Client: What surface does this minibinder cover on its target, the biliverdin-producing heme oxygenase from Novosphingobium?

The target sequence is: MGEIRAWLRDSTRDDHARVDDAFASFRLSDRSSYADFLAAHGRALLPLERWIGAGALLPGWRGRSEAVVEDLHALAEPVPAAPALEWPRDEAARLGALYVLEGSRMGAAVLARDVSDDLPNGYLTSRAAPGQWQALLTLLESKGSEGGTPWRQRALEGASRAFALFQAAAQEVQAAYR

The 75-residue starting binder is: SVSELIKKVKEIVLSVYDPQEISKLGGGKGKPILKLMEKVDNIEEEDVKFVTSDDFSEEQLEILEISLKYAEEQQ

A model of the two together, with the target as the first chain:
């Protein structure tokens, strides 16, 4: 395992656990709860993918923003209004956040097992471009090696902020009288 | 067979994904996914042939199959 990847994984272990706990009450087999789950993910994913702008970092990258919007529309649910993120847009932070998003795709595929057959599941079953994960990891190690410790710290900040955004989104949806 | 599934998960999934990464943004299921993947990762290569269906729940086997299919499709 590459040095930068291992450091990001280890340094965000608690962030990862907090997000998972924040999503623990959603029941994907229940239409209303599943809609709330998608809304929470949309609140975080939509502004985060726009802020990352991953197509400029990783040619051929396929995002999930369109898929989550289409699922919400198919459920006759509103797309969350999420303002643009006012975070600094340095490359390291964007790559750190992208590591979080792209690392989440296999977990999403597992979750799709719980969604009722009659409900839209385009977001959870969305596929990355072939080789996208490996291309991201190669880029992460190359840039982190060039940039040294300051670059790696900025990448960690981006990853941590991405996790925090999802945690906050889950909490906001749950607070809205569901 | 379950032994063959475990061999493929180790070779195809865990060679590319870390157990913590597989459980990332797992919608409240992160801990059971992490524990499952760590259990598989910790099976020594020489011991894989002794694994049977009694070592895993039906849900755990489904998760392993989904993870394998996903990893195969993303290569």
């Amino acid at each position: 395992m590459g040095e930068i990847r291992a450091w990001l994984r280890d340094s965000t272990r608690d962030d990862h656990a907090r997000v998972d706990d924040a999503f623990a009450s959603f029941r994907l087999s229940d239409r209303s709860s599943y809609a709330d789950f998608l809304a929470a993910h949309g609140r975080a994913l939509l502004p985060l993918e726009r802020w990352i702008g991953a197509g400029a970092l990783l040619p051929g990258w396929r995002g999930r923003s369109e898929a989550v919007v289409e699922d919400l529309h198919a459920l006759a649910e509103p797309v969350p209004a999420a303002p643009a993120l006012e975070w600094p847009r340095d490359e390291a932070a964007r790559l750190g956040a992208l590591y979080v998003l792209e690392g989440s795709r296999m977990g999403a595929a597992v979750l799709a097992r719980d969604v009722s057959d009659d409900l839209p599941n385009g977001y959870l079953t969305s596929r990355a471009a072939p080789g996208q994960w490996q291309a991201l990891l190669t880029l992460l190690e190359s840039k982190g090696s060039e940039g040294g410790t300051p670059w790696r710290q900025r990448a960690l900040e981006g990853a941590s902020r991405a996790f925090a955004l999802f945690q906050a989104a889950a909490q906001e949806v749950q607070a809205a009288y569901r | 067979s379950v032994s063959e599934l475990i061999k493929k998960v180790k070779e195809i999934v865990l060679s590319v994904y870390d157990p913590q990464e597989i459980s990332k943004l797992g919608g409240g299921k992160g801990k059971p996914i992490l524990k499952l993947m760590e259990k598989v990762d910790n099976i020594e290569e020489e011991d894989v042939k002794f694994v049977t269906s009694d070592d895993f729940s039906e849900e755990q086997l489904e998760i392993l199959e989904i993870s394998l299919k996903y990893a195969e499709e993303q290569q």

Consultant: It covers several helices and an adjoining loop, where nonpolar patches mix with charged residues, many of them arginines. All structures and outcomes here are computed predictions, and none comes from an assay. Each round mutates the baseline, meaning the best binder so far.

Client: What does E21L do in the binder's second helix?

Consultant: It is predicted to impair binding. Leucine still touches target Tyr99 and Trp133, but cannot make glutamate's salt bridge to Arg5 or hydrogen bond to Tyr99, which probably explains the loss.

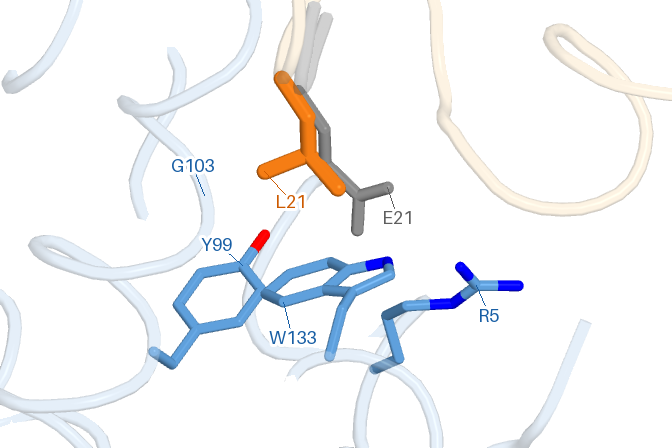
E21L is shown with the old side chain gray, the new one orange, and target Arg5, Tyr99, Gly103 and Trp133 blue. Only one of the repeated predictions is pictured each time, with dashes for its possible hydrogen bonds; the text counts only contacts that most of the models share.

Client: And E59A, in the fifth helix?

Consultant: Predicted binding is far weaker. Binder Glu59 forms a salt bridge with target Arg113, and the alanine variant cannot be placed reliably. That charge pair may anchor the helix.

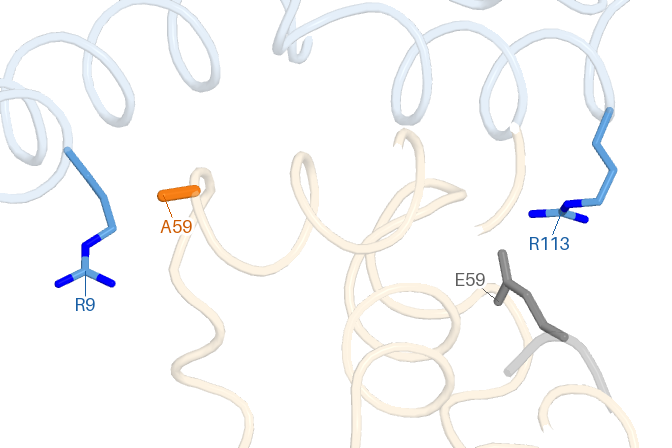
E59A is overlaid on the baseline pose, with target Arg9 and Arg113.

Client: What about I22V, in the second helix?

Consultant: Predicted affinity increases, making this the baseline. Valine keeps the contact with target Met106 and adds a backbone hydrogen bond to Gly107. Being one carbon smaller may let the backbones approach.

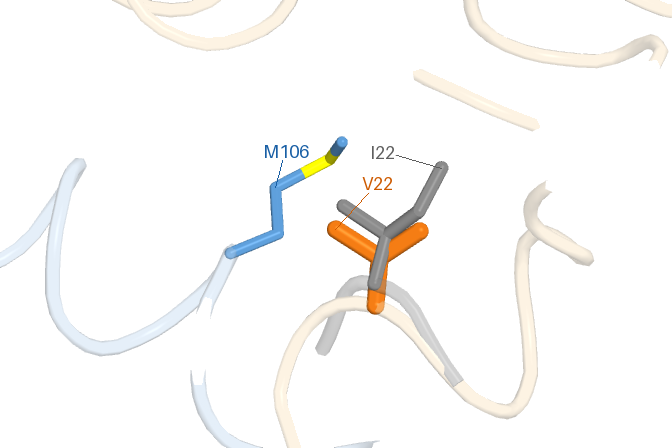
I22V is shown beside target Met106.

Client: How does V16S+A71E fare, in the first and fifth helices?

Consultant: The pair is predicted to bind more weakly. Serine swaps packing against target Gln134 for a hydrogen bond and adds a backbone bond to Trp133. Binder position 71 still only grazes Met106, while nearby Tyr70 and Gln74 lose packing against the target loop. Either mutation could be responsible.

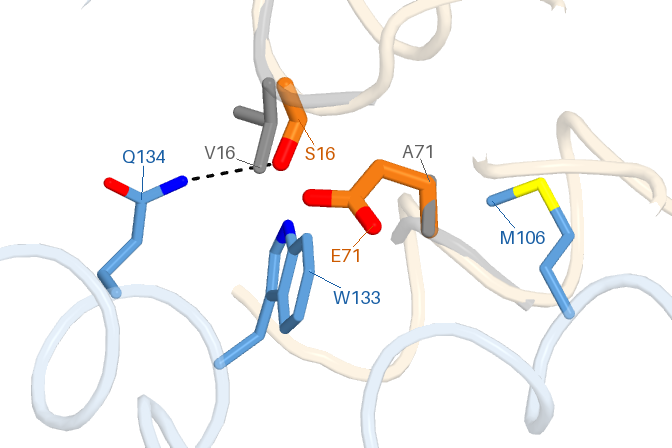
V16S+A71E appears with target Met106, Trp133 and Gln134.

Client: And I33W+Q75W, in the third helix and at the C-terminus?

Consultant: Predicted affinity decreases sharply. Binder Trp33 keeps target Val110 and reaches Met106, while Trp75 remains peripheral. Binder Asp18 and Lys24 lose packing, so the added bulk may shift the fit, though neither mutation is isolated.

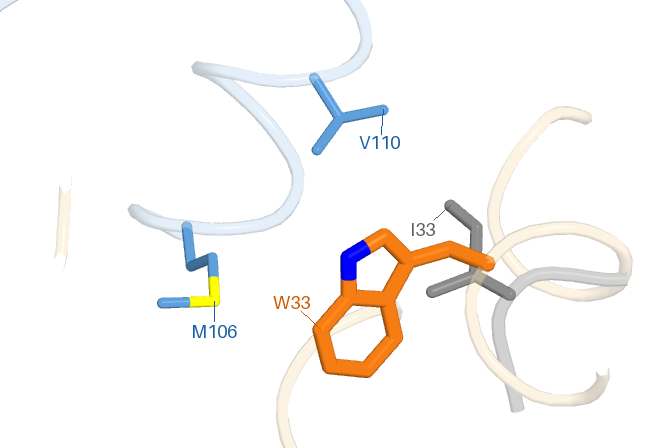
I33W is shown with target Met106 and Val110.

Client: What does I33T do?

Consultant: It is much less likely to bind, by the model, and no reliable pose emerges. Isoleucine rests against target Val110, a nonpolar partner that smaller, polar threonine presumably suits poorly.

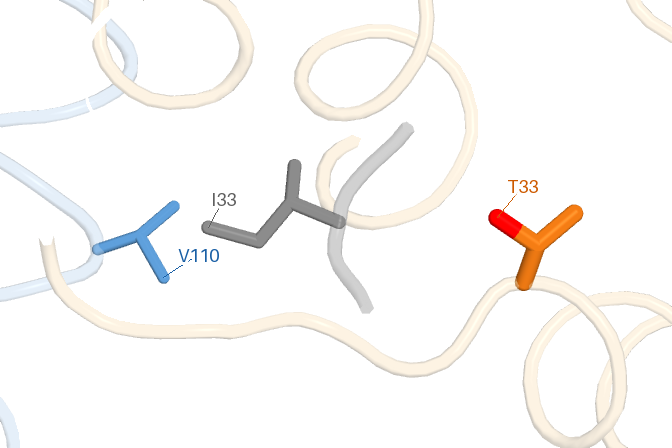
I33T is overlaid on the baseline pose beside target Val110.

Client: What about reversing a charge with E21R?

Consultant: That is predicted to impair binding severely. Arginine gains hydrogen bonds to target Thr12 and the Leu8 backbone, but the Arg5 salt bridge disappears, as does binder Asp18's bridge to target Arg9. A positive charge probably fits badly among these arginines.

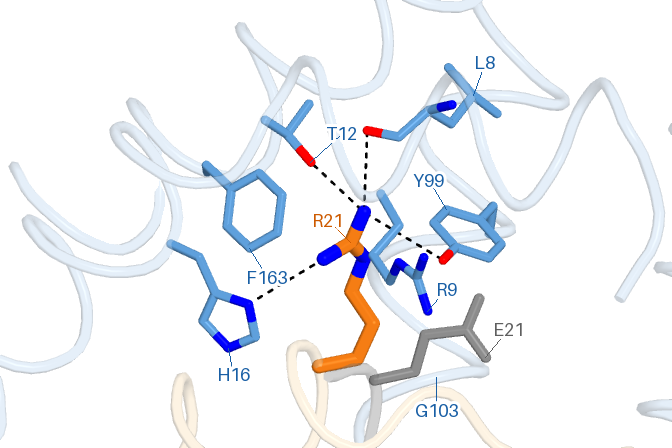
E21R appears among target residues including Leu8, Arg9, Thr12 and Tyr99.

Client: And V22R+E62S?

Consultant: Predicted binding is much weaker. Binder Arg22 keeps valine's contacts, while Ser62, in the fifth helix, trades packing and a salt bridge with target Arg113 for a hydrogen bond. That trade, or placing a charge against target Met106, could be the cause.

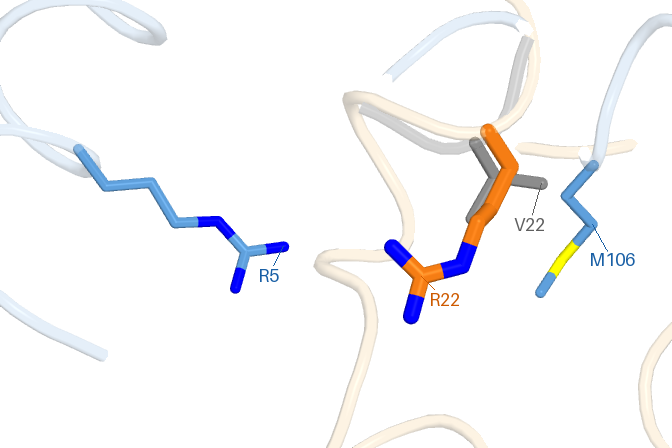
V22R is shown with target Arg5 and Met106.

Client: How does the round with E21W+I33G go?

Consultant: Predicted affinity decreases. Tryptophan lies against target Val100, Gly103 and Ser104 but gives up the polar bonds to Arg5 and Tyr99, and glycine loses target Val110. The contacts do not explain why this costs less than I33T alone.

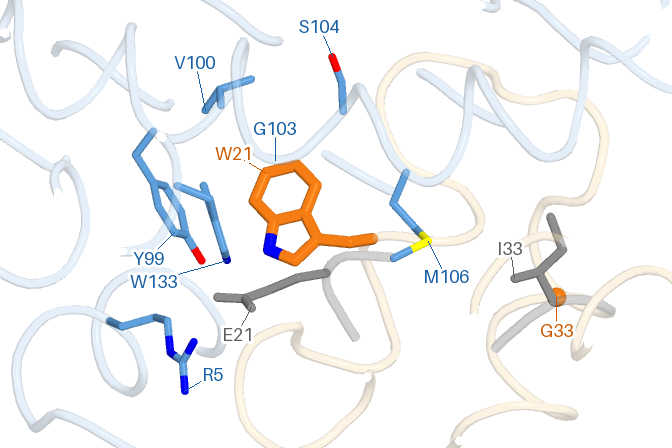
E21W+I33G appears with target residues including Arg5, Tyr99, Met106 and Trp133.

Client: What about E21D+K24R, in the second helix and the following loop?

Consultant: Predicted binding is about the same, so the baseline stays. Both charges are conserved. Aspartate keeps the salt bridge to target Arg5 but loses Tyr99, while arginine adds hydrogen bonds to the target backbone at Tyr99 and Val100. Binder Ile33 also loses its Val110 contact, so gains and losses may cancel.

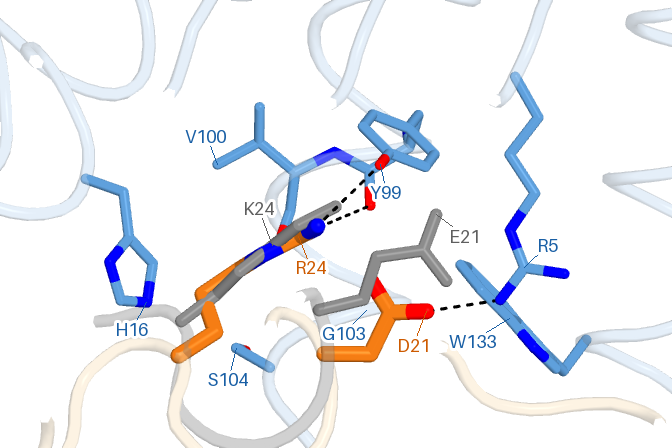
E21D+K24R is shown with target residues including Arg5, His16, Tyr99 and Val100.

Client: And V16A+K24I?

Consultant: This pair is predicted to bind more tightly, and both join I22V in the baseline. Alanine loses target Gln134 but gains a backbone bond to Trp133, as serine does. Isoleucine drops lysine's contacts with target Tyr99 and keeps His16, Gly103, Ser104 and Phe163, while binder Gln20 and Gly27 gain hydrogen bonds. A compact nonpolar residue may suit this pocket, but the credit cannot be divided.

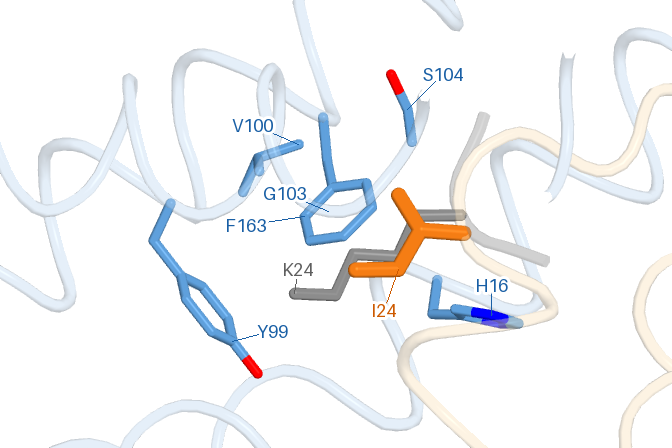
K24I appears with target His16, Tyr99, Val100, Gly103, Ser104 and Phe163.

Client: What does I24F do there?

Consultant: Predicted binding is weaker. The ring reaches target Val100 but loses Gly103, and the backbone bond to His16 goes. Binder Gly27 and Gly28 each lose a bond to target Asp20, suggesting that the ring displaces the loop.

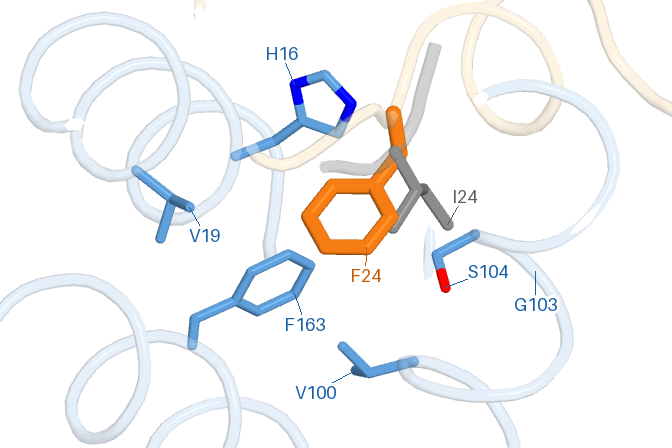
I24F is shown with target residues including His16, Val100 and Phe163.

Client: How about I66T+Q74M, in the fifth helix?

Consultant: Predicted affinity hardly changes. Threonine loses target Val110 but holds Ala109 and Arg113. Methionine exchanges a hydrogen bond to target Ala128 for packing against Arg127, keeping the backbone bond to Gly131. Neither is carried forward.

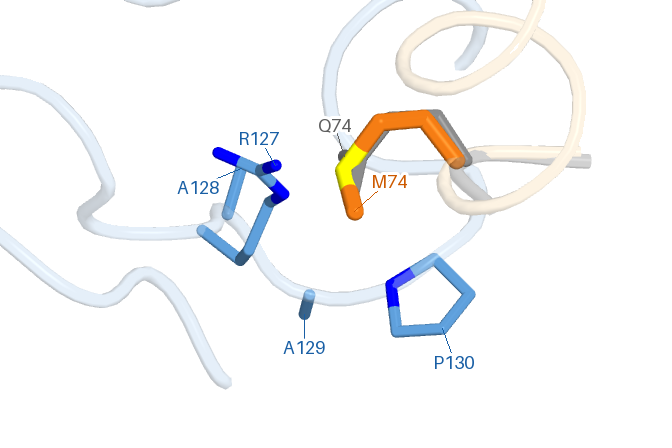
Q74M appears beside target Arg127, Ala128, Ala129 and Pro130.

Client: And Y70V, on the same helix?

Consultant: It is about as likely to bind, by the model, and the baseline stands. Valine retains target Met106 and Arg127 but loses Arg105 and Ala109, so the ring's extra reach seems dispensable.

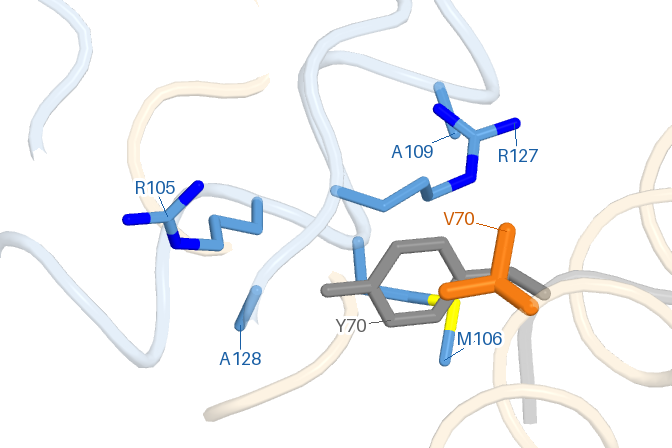
Y70V is shown with target Arg105, Met106, Ala109, Arg127 and Ala128.

Client: What comes of V48A+I66T?

Consultant: Predicted binding stays level, and the pair is not kept. Binder position 48, in the fourth helix, has no lasting target contact with either side chain. Threonine again gives up target Val110 at no apparent cost.

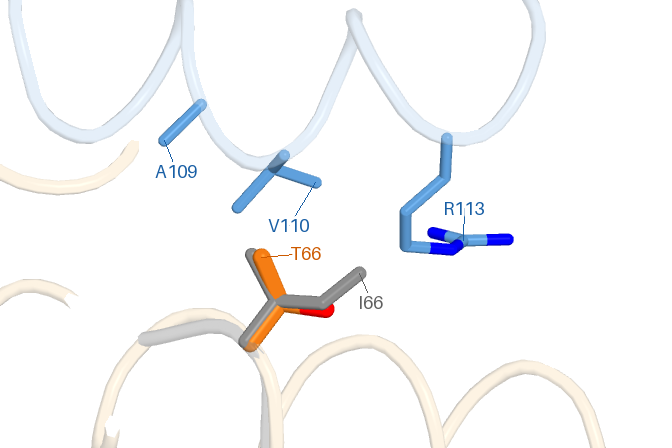
I66T appears with target Ala109, Val110 and Arg113.

Client: And V22Q+A71I?

Consultant: That variant is predicted to bind far more weakly. Both new side chains touch target Met106, but binder Gln22 lacks the backbone bond to Gly107, and its neighbors Gln20, Ser23 and Ile24 lose contacts too. A longer polar residue may unseat this stretch, although A71I could contribute.

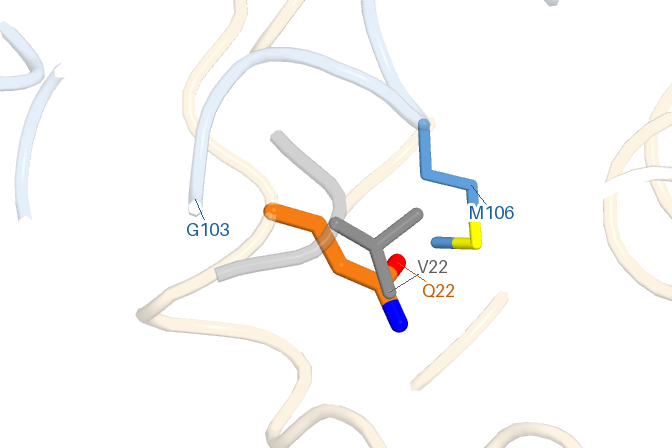
V22Q is shown with target Gly103 and Met106.

Client: What about S67V, in the fifth helix?

Consultant: Predicted affinity is essentially unchanged, so serine stays. Valine touches target Met106 just as serine does, while binder Glu62 and Tyr70 lose some packing. The extra nonpolar surface brings no evident gain.

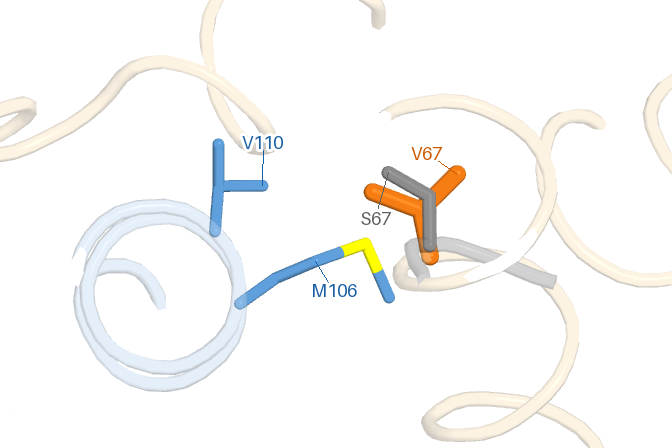
S67V appears beside target Met106 and Val110.

Client: Which design is best overall?

Consultant: The one carrying V16A+I22V+K24I, which is predicted to bind far more tightly than the start and has a confidently modelled interface.

Its sequence is: SVSELIKKVKEIVLSAYDPQEVSILGGGKGKPILKLMEKVDNIEEEDVKFVTSDDFSEEQLEILEISLKYAEEQQ

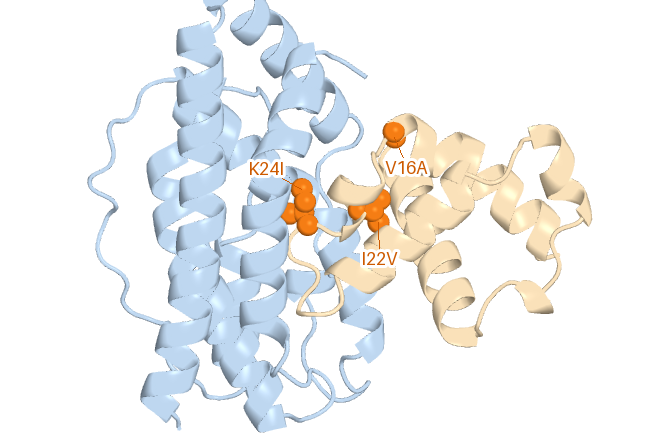
The final complex has the target pale blue, the binder pale orange, and the side chains changed from the start as orange spheres.

Client: So what does this target want from a binder?

Consultant: The predictions favor acidic side chains at binder positions 21 and 59, facing target Arg5 and Arg113, and perhaps at 62. They favor modest nonpolar residues at binder positions 22, 24 and 33: valine against target Met106, isoleucine by His16 and Phe163, and isoleucine against Val110. The support for binder Ile24 over lysine is shared with Ala16. Backbone bonds to target His16, Asp20 and Gly107 also look worth preserving, whereas binder positions 48, 66, 67, 70 and 74 tolerate the substitutions tried.

The predictions argue against removing those acids, putting phenylalanine at binder position 24 or threonine at 33 and, less certainly, placing long polar residues at 22 or tryptophan or glycine at 33.